Antibody Fv Against the CowN Protein of Rhodobium: Mutations at the Interface

The target was CowN, a small protein from Rhodobium that helps sustain nitrogen fixation. The starting binder was an antibody Fv, with a heavy chain (HC) and a light chain (LC), each numbered sequentially from its first residue. Every structure and every binding outcome here was computed, not measured, and any of them could be wrong.

Target sequence: MDRYVTFKGLDCDGDADRLIARLKELSGRGTGSRWEAYFTDKLAQNARMGQDHLFFVGAHVNTLRSFFEECDDADALELLDHLELNCC

Starting design: VH: QVQLPESGPRLVKPSETLSLTCSVSGESVSNKDYYWTWIRQHPGKGLEWIGNIRGPRIIYYSPSLKTRLTISIDTSKNQFYLRLNSATAADTAVYYCARQSRIEVDEFLSKYKMDVWGQGTTVTVSS VL: DIVMTQSPLSLPVTPGEPASISCRSSQSLEQLFGYYYLDWYLQKPGQSPQLLIYLASNRASGVPDRFSGSGSGTYFTLKISRVEAEDVGVYYCMQSWRYPYTFGQGTKVEIK

In silico complex, binder last:
Amino acid sequence: MDRYVTFKGLDCDGDADRLIARLKELSGRGTGSRWEAYFTDKLAQNARMGQDHLFFVGAHVNTLRSFFEECDDADALELLDHLELNCC
Amino acid sequence: QVQLPESGPRLVKPSETLSLTCSVSGESVSNKDYYWTWIRQHPGKGLEWIGNIRGPRIIYYSPSLKTRLTISIDTSKNQFYLRLNSATAADTAVYYCARQSRIEVDEFLSKYKMDVWGQGTTVTVSS
Amino acid sequence: DIVMTQSPLSLPVTPGEPASISCRSSQSLEQLFGYYYLDWYLQKPGQSPQLLIYLASNRASGVPDRFSGSGSGTYFTLKISRVEAEDVGVYYCMQSWRYPYTFGQGTKVEIK
Repeated sequence: MDRYVTFKGLDCDGDADRLIARLKELSGRGTGSRWEAYFTDKLAQNARMGQDHLFFVGAHVNTLRSFFEECDDADALELLDHLELNCC
Repeated sequence: QVQLPESGPRLVKPSETLSLTCSVSGESVSNKDYYWTWIRQHPGKGLEWIGNIRGPRIIYYSPSLKTRLTISIDTSKNQFYLRLNSATAADTAVYYCARQSRIEVDEFLSKYKMDVWGQGTTVTVSS
Repeated sequence: DIVMTQSPLSLPVTPGEPASISCRSSQSLEQLFGYYYLDWYLQKPGQSPQLLIYLASNRASGVPDRFSGSGSGTYFTLKISRVEAEDVGVYYCMQSWRYPYTFGQGTKVEIK
């Protein structure tokens, strides 16, 4: 039970990439069409400013949480919580 | 009409497990529009948020308590629970359960407010 | 954790007078679109807390309009335009910007 030794095995950029991949997967489905347009625009803005996915997650935590809550995606919410506590 | 009575032992010995039940009436604990929340208030002091749960899998814990803390839900009894292991005198408090109700702030943002509270139950951790 | 600091901690008032309580956060409570995740609660003597204000300035249902909230960023204020006897108790600000949610120390409002 030493998973709390957080700096060993911590992959903040990988975890952020996984969260954004899940975001794109879910927002692209028919029930999330407004979310797809919204996040596509915000991700494009983030990229134009030269910022990575981890920066995006830190800047949009509450919007991301609202989206994943609407999707009822407990695994994504757990990953987001991990990122907020350990990486952002 | 939504009511959240807390129940459990009023006295807990040091090192034992503090266990409390919140019995929910007037609303289903499985309703996705709500988080079910535990808050405590130490003697003569302010409020401390402990954690919350939405359904069996979406759970948030206060980091200071996380290693000792379990929050769980029983949909068949319409109850949710607090379990805090290895109790110490510092865990002496009035414990409240509360409902966090969803507010749509705008098209892309939700917020939760604690709009219904239980009456509170006093737990003393003492020899 | 975001630290919430209230001032004053004790506020004696005469009924009919205005009252003002401030709350400062250790970090900005603003989401990107100008939403401030600060709430105010009142705990009357012998009672459970009750929600007064959410998102810095919105009154909860049933809360009289003599209560108003304002502020932005890291500094927020609760005002009571004319204090009534039933307004005594302890007022708490709380941030709901990031987990864990955290409260201020409380401001005890009492009749002097």

The starting design sat across a largely helical face of the target. HC Tyr35 and HC Tyr112 met target Glu69, and HC Arg54 and HC Arg57 formed salt bridges with target Asp72 and Asp75. In the third heavy-chain loop, HC Phe108 lay against target Arg34, Trp35 and Tyr38, while HC Leu109 rested on target Asn62 and Thr63. The light chain covered the area around target Asn62 and reached target Arg65 and Glu84. Each mutation below was judged against the working design, meaning the best version so far.

The first trial put methionine in place of LC Tyr99, a residue of the third light-chain loop that lay against target Arg65. Once methionine is there, the interaction with the target is predicted to be severely undermined. The model did not settle on a trustworthy placement for the variant, so its new contacts cannot be read. A likely reason is the loss of the aromatic ring beside the arginine. The working design stayed as it was.

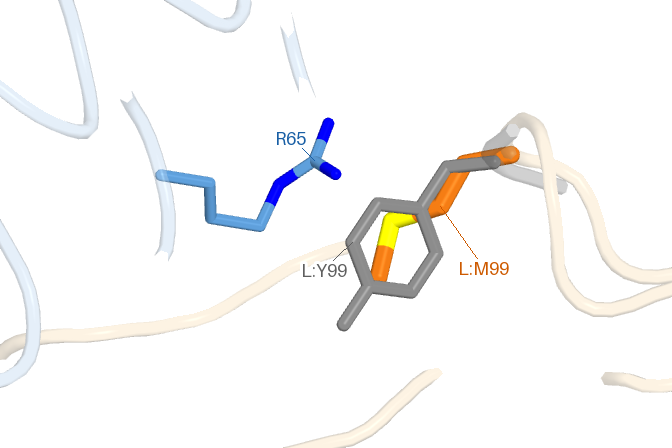
Methionine (orange) in place of LC Tyr99 (gray), laid onto the earlier design's pose, with target Arg65 in blue. Only one of the repeated predictions is pictured each time, with dashes for its possible hydrogen bonds; the discussion ignores those that don't recur across predictions.

The second trial made two mutations in the first light-chain loop: arginine in place of LC Gln31 and histidine in place of LC Tyr37. Both original residues touched target Asn62. Under this pair, predicted affinity for the target goes down by a large margin. Again the model gave no reliable placement. The added positive charge at position 31 may suit this area poorly, but the two mutations were not separated. Neither was kept.

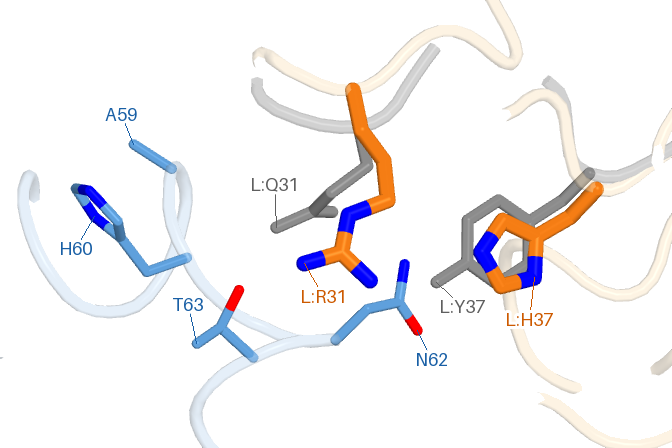
Arginine in place of LC Gln31 and histidine in place of LC Tyr37, laid onto the earlier design's pose, near target Ala59, His60, Asn62 and Thr63.

The third trial paired glutamate in place of LC Gln31 with phenylalanine in place of LC Trp97. LC Gln31 lay against target Asn62, and LC Trp97 both packed there and hydrogen-bonded to it through its backbone. Adding the two mutations to the binder should make binding tighter, according to the prediction. LC Glu31 kept its contact with target Asn62 and gained a hydrogen bond to it. LC Phe97 kept the backbone hydrogen bond but lost the packing, and neighboring LC Leu32 now touched target Thr63. The new hydrogen bond may have helped, though the trial cannot divide the credit. Both mutations entered the working design.

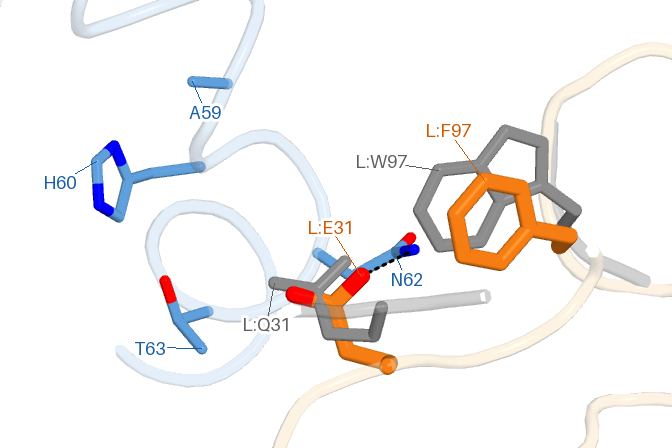
Glutamate in place of LC Gln31 and phenylalanine in place of LC Trp97, near target Ala59, His60, Asn62 and Thr63.

The fourth trial put asparagine in place of HC Asp33, a residue of the first heavy-chain loop with no lasting contact with the target. The binder bearing asparagine is predicted to engage the target about as tightly as the working design does. Asparagine made no lasting contact either, so removing the negative charge probably mattered little at this distance. The mutation was not carried forward.

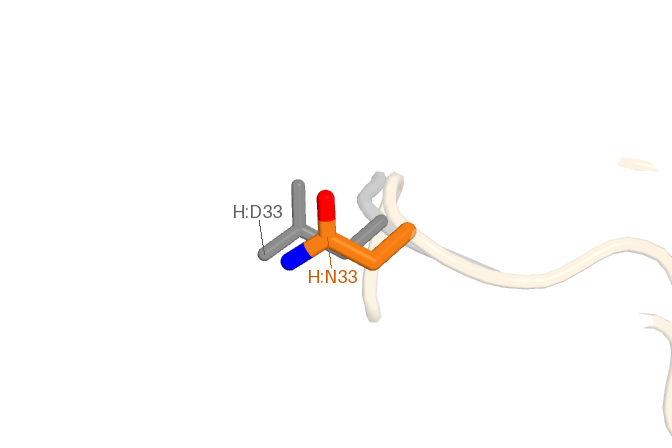
Asparagine in place of HC Asp33, with no target residue close enough to be drawn.

The fifth trial put tyrosine in place of HC Phe108, which lay against target Arg34, Trp35 and Tyr38. In the tyrosine variant, the bond with the target is predicted to be about as strong as in the working design. Tyrosine touched the same three residues, presumably because it keeps the aromatic ring. The working design retained phenylalanine.

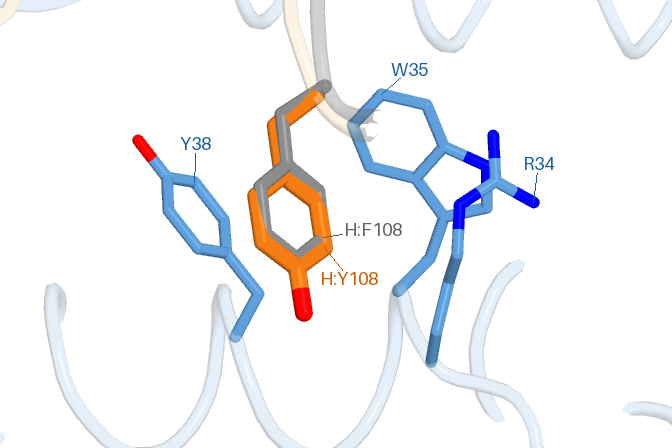
Tyrosine in place of HC Phe108, beside target Arg34, Trp35 and Tyr38.

The sixth trial put isoleucine in place of HC Lys113, at the far end of the third heavy-chain loop, where the lysine had no steady contact with the target. With the working design as the baseline, isoleucine is predicted to raise affinity for the target. Isoleucine made no steady contact of its own, and HC Tyr112 next to it lost its hydrogen bond to target Glu69. The contacts therefore do not explain the gain. The mutation joined the working design.

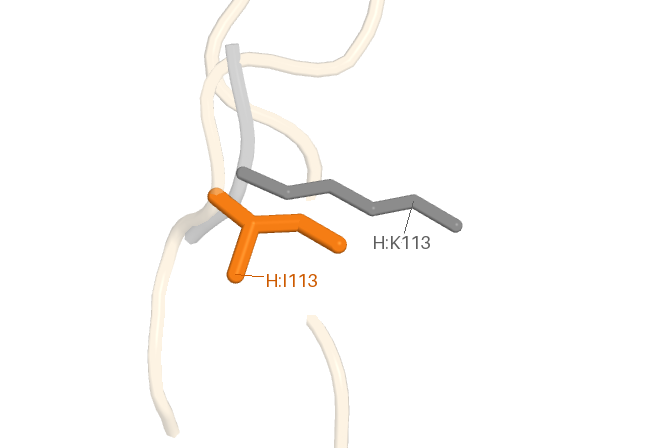
Isoleucine in place of HC Lys113, with no target residue close enough to be drawn.

The seventh trial put leucine in place of HC Glu107, which packed against target Arg34 and hydrogen-bonded to it through its backbone. Once leucine is there, the interaction with the target is predicted to be undermined. The backbone hydrogen bond survived, but the packing did not, and the salt bridge between LC Arg98 and target Glu84 also disappeared. Leucine brings no negative charge to the positively charged arginine, which may be part of the cost. The working design kept glutamate.

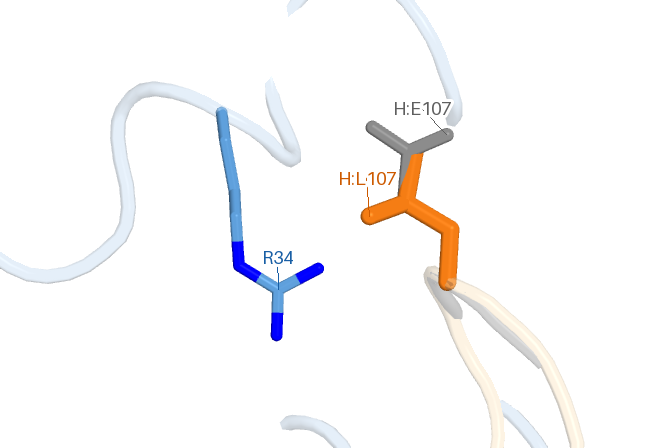
Leucine in place of HC Glu107, beside target Arg34.

The eighth trial put leucine in place of LC Tyr37, which by now made only a marginal contact with target Asn62. Under this mutation, predicted affinity for the target goes up. Leucine's contact with target Asn62 was just as marginal, so the contacts offer no explanation. Leucine was carried forward.

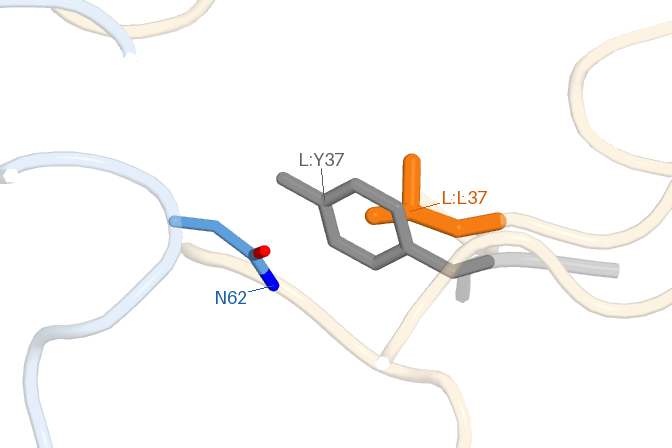
Leucine in place of LC Tyr37, near target Asn62.

The ninth trial put serine in place of HC Leu109, which packed on target Asn62 from the third heavy-chain loop. Adding serine to the binder should make binding much weaker, by the prediction. Serine only grazed target Ser66. HC Glu107 lost its packing on target Arg34 and LC Leu32 its contact with target Thr63, although LC Phe33 gained one with target Tyr38. Serine is probably too small and too polar to do leucine's work here. The mutation was dropped.

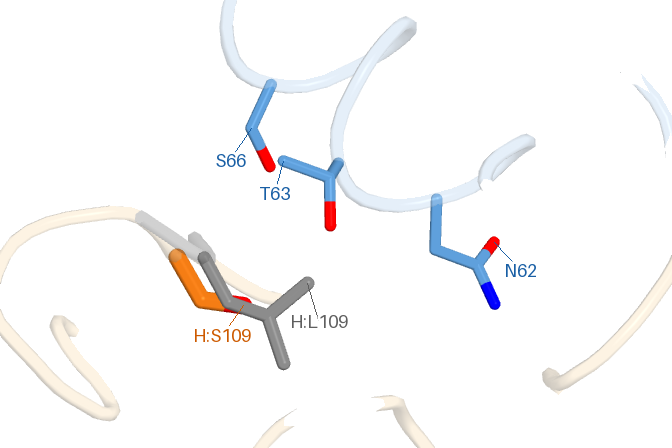
Serine in place of HC Leu109, near target Asn62, Thr63 and Ser66.

The tenth trial put lysine in place of HC Tyr35, which packed on target Glu69 and hydrogen-bonded to it. The binder bearing lysine is predicted to engage the target far less tightly than the working design does. Lysine did form a salt bridge with target Glu69, but the packing was gone, and HC Tyr112 lost its packing there too. The opposite charge apparently did not make up for the missing aromatic side chain. Tyrosine stayed.

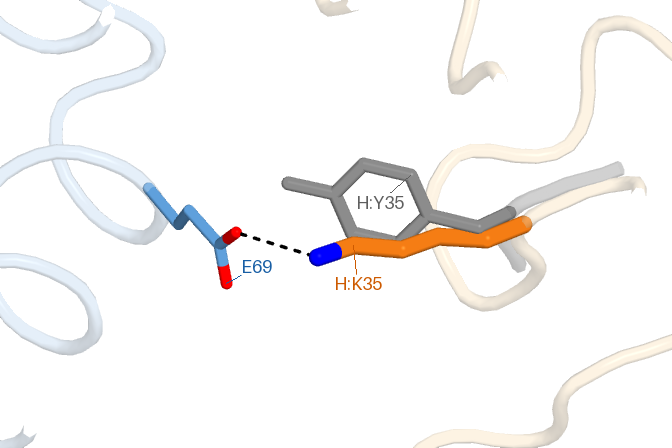
Lysine in place of HC Tyr35, beside target Glu69.

The eleventh trial put isoleucine in place of HC Tyr60, a residue of the second heavy-chain loop that packed on target Asp81. In the isoleucine variant, the bond with the target is predicted to be about as strong as in the working design. Isoleucine still packed on target Asp81, and LC Tyr99 gained a contact with target Glu84. The bulk of isoleucine seems to have been enough at this spot. The working design did not change.

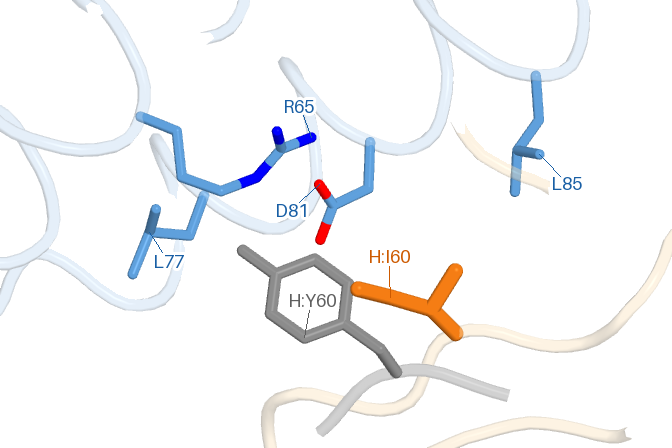
Isoleucine in place of HC Tyr60, near target Arg65, Leu77, Asp81 and Leu85.

The twelfth trial returned to HC Tyr35, still packed on and hydrogen-bonded to target Glu69, and put leucine there. With the working design as the baseline, leucine is predicted to lower affinity for the target by a large margin. Leucine made no steady contact with the target. HC Tyr112 gained a hydrogen bond to target Glu69 and HC Arg57 a salt bridge with target Glu78, while HC Pro63 lost its packing on target Leu85. Leucine's nonpolar side chain cannot hydrogen-bond to the glutamate, a plausible part of the loss. Tyrosine was retained.

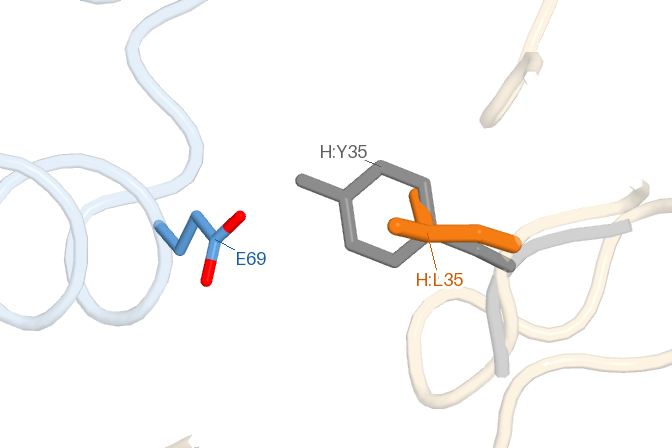
Leucine in place of HC Tyr35, beside target Glu69.

The thirteenth trial combined isoleucine in place of HC Phe108 with histidine in place of LC Tyr99. The phenylalanine lay against target Arg34, Trp35 and Tyr38; the tyrosine packed on target Arg65 and hydrogen-bonded to target Glu84 through its backbone. Once both mutations are made, the interaction with the target is predicted to be preserved, about as in the working design. Isoleucine kept its contacts with target Trp35 and Tyr38 but not Arg34. Histidine left target Arg65, kept the backbone hydrogen bond, packed on target Glu84, and hydrogen-bonded to target Asp81 and Glu84. Both replacements keep some of the original character, nonpolar bulk in one and an aromatic ring in the other, though one effect could be hiding another. Neither was adopted.

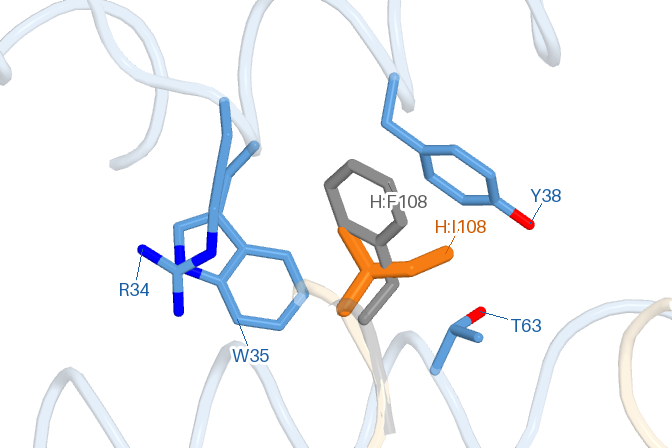
Isoleucine in place of HC Phe108, near target Arg34, Trp35, Tyr38 and Thr63.

The fourteenth trial combined phenylalanine in place of HC Tyr35 with lysine in place of LC Glu31. The tyrosine packed on and hydrogen-bonded to target Glu69, and the glutamate did the same with target Asn62. Under this pair, predicted affinity for the target goes down sharply. Both new residues kept the packing but lost the hydrogen bonds. HC Tyr112 also came away from target Glu69, and LC Arg98 lost its contacts with target Gly58 and Val61. HC Ile58 gained packing on target Asp72, and HC Tyr60 a hydrogen bond to target Glu69. The two missing hydrogen bonds may both have counted, but their shares cannot be told apart. The working design kept its original pair.

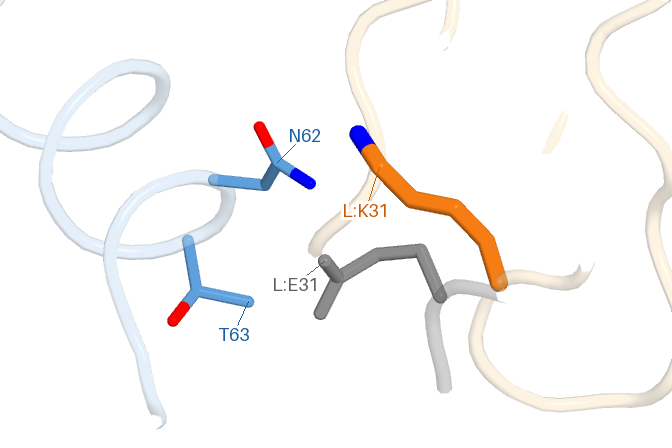
Lysine in place of LC Glu31, near target Asn62 and Thr63.

The fifteenth trial put asparagine in place of HC Leu109, the residue packed on target Asn62. Adding asparagine to the binder should make binding much weaker, by the prediction. Asparagine gained a hydrogen bond to target Thr63 but gave up the packing on target Asn62, and LC Leu32 lost its contact with target Thr63. A polar side chain seems a poor substitute for leucine's nonpolar one. Leucine stayed.

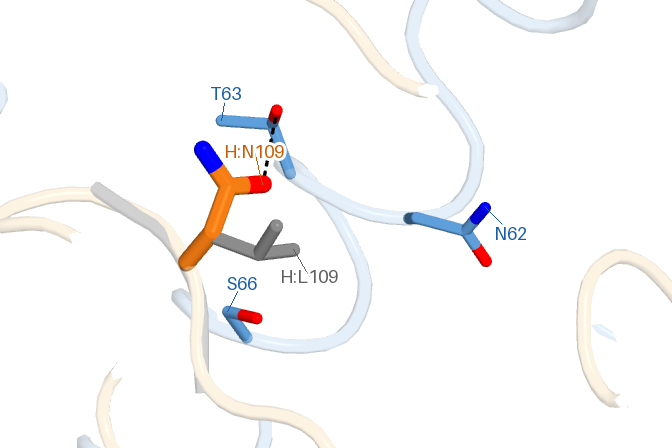
Asparagine in place of HC Leu109, near target Asn62, Thr63 and Ser66.

The sixteenth trial put glycine in place of HC Phe108, still lying against target Arg34, Trp35 and Tyr38. The binder bearing glycine is predicted to engage the target less tightly than the working design does. Glycine made only faint contact with target Arg34, Trp35 and Ser66. HC Tyr112 gained a hydrogen bond to target Glu69, and LC Leu32 reached target Tyr38. Having no side chain, glycine probably left too little to fill the phenylalanine's place. The mutation was not kept.

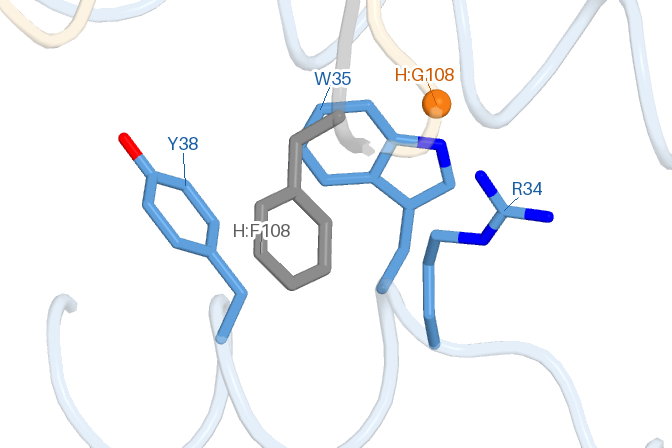
Glycine in place of HC Phe108, near target Arg34, Trp35 and Tyr38.

The best design overall was therefore the working design as it stood after the eighth trial. It carried isoleucine at HC 113, glutamate at LC 31, leucine at LC 37 and phenylalanine at LC 97, and its predicted binding was far stronger than that of the starting design.

Best design: VH: QVQLPESGPRLVKPSETLSLTCSVSGESVSNKDYYWTWIRQHPGKGLEWIGNIRGPRIIYYSPSLKTRLTISIDTSKNQFYLRLNSATAADTAVYYCARQSRIEVDEFLSKYIMDVWGQGTTVTVSS VL: DIVMTQSPLSLPVTPGEPASISCRSSQSLEELFGYYLLDWYLQKPGQSPQLLIYLASNRASGVPDRFSGSGSGTYFTLKISRVEAEDVGVYYCMQSFRYPYTFGQGTKVEIK

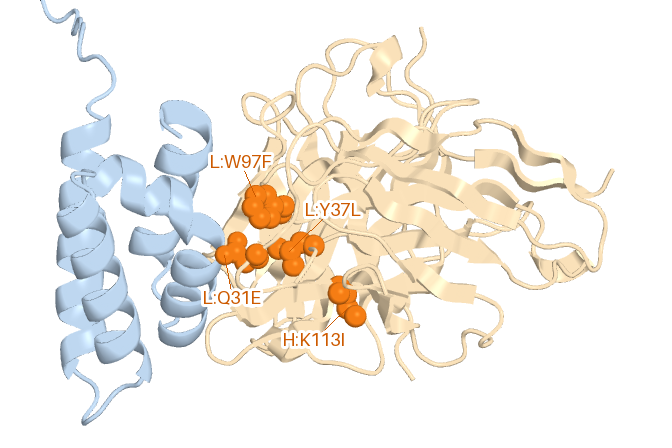
The whole complex of the best design, target in pale blue and binder in pale orange, with the side chains that differ from the start shown as orange spheres.

For this target, the predictions most clearly favor tyrosine at HC 35, where it both packs on and hydrogen-bonds to target Glu69. Lysine and leucine were each far weaker there, and phenylalanine was part of a far weaker pair. They also favor leucine at HC 109, against target Asn62; small or polar replacements were costly. HC 108 needs a side chain with bulk facing target Trp35 and Tyr38: tyrosine matched phenylalanine, isoleucine held up alongside a second mutation, and glycine fell short. Glutamate is favored over leucine at HC 107, beside target Arg34.

On the light chain, position 99 seems to want an aromatic ring. Methionine was far weaker than tyrosine, while histidine was tolerated, though only tested together with another mutation. Glutamate at LC 31, hydrogen-bonded to target Asn62, came in with an improving pair, whereas arginine and lysine there each belonged to a far weaker one. That advises against positive charge at this position without proving the point. Phenylalanine at LC 97 is supported only as glutamate's partner.

Isoleucine at HC 113 and leucine at LC 37 are favored too, for reasons the contacts do not show. HC 33 and HC 60 tolerated their single replacements and look like places with room to vary. The salt bridges from HC Arg54 and HC Arg57 to target Asp72 and Asp75 persisted in the best design, but neither arginine was ever mutated, so their importance remains an assumption.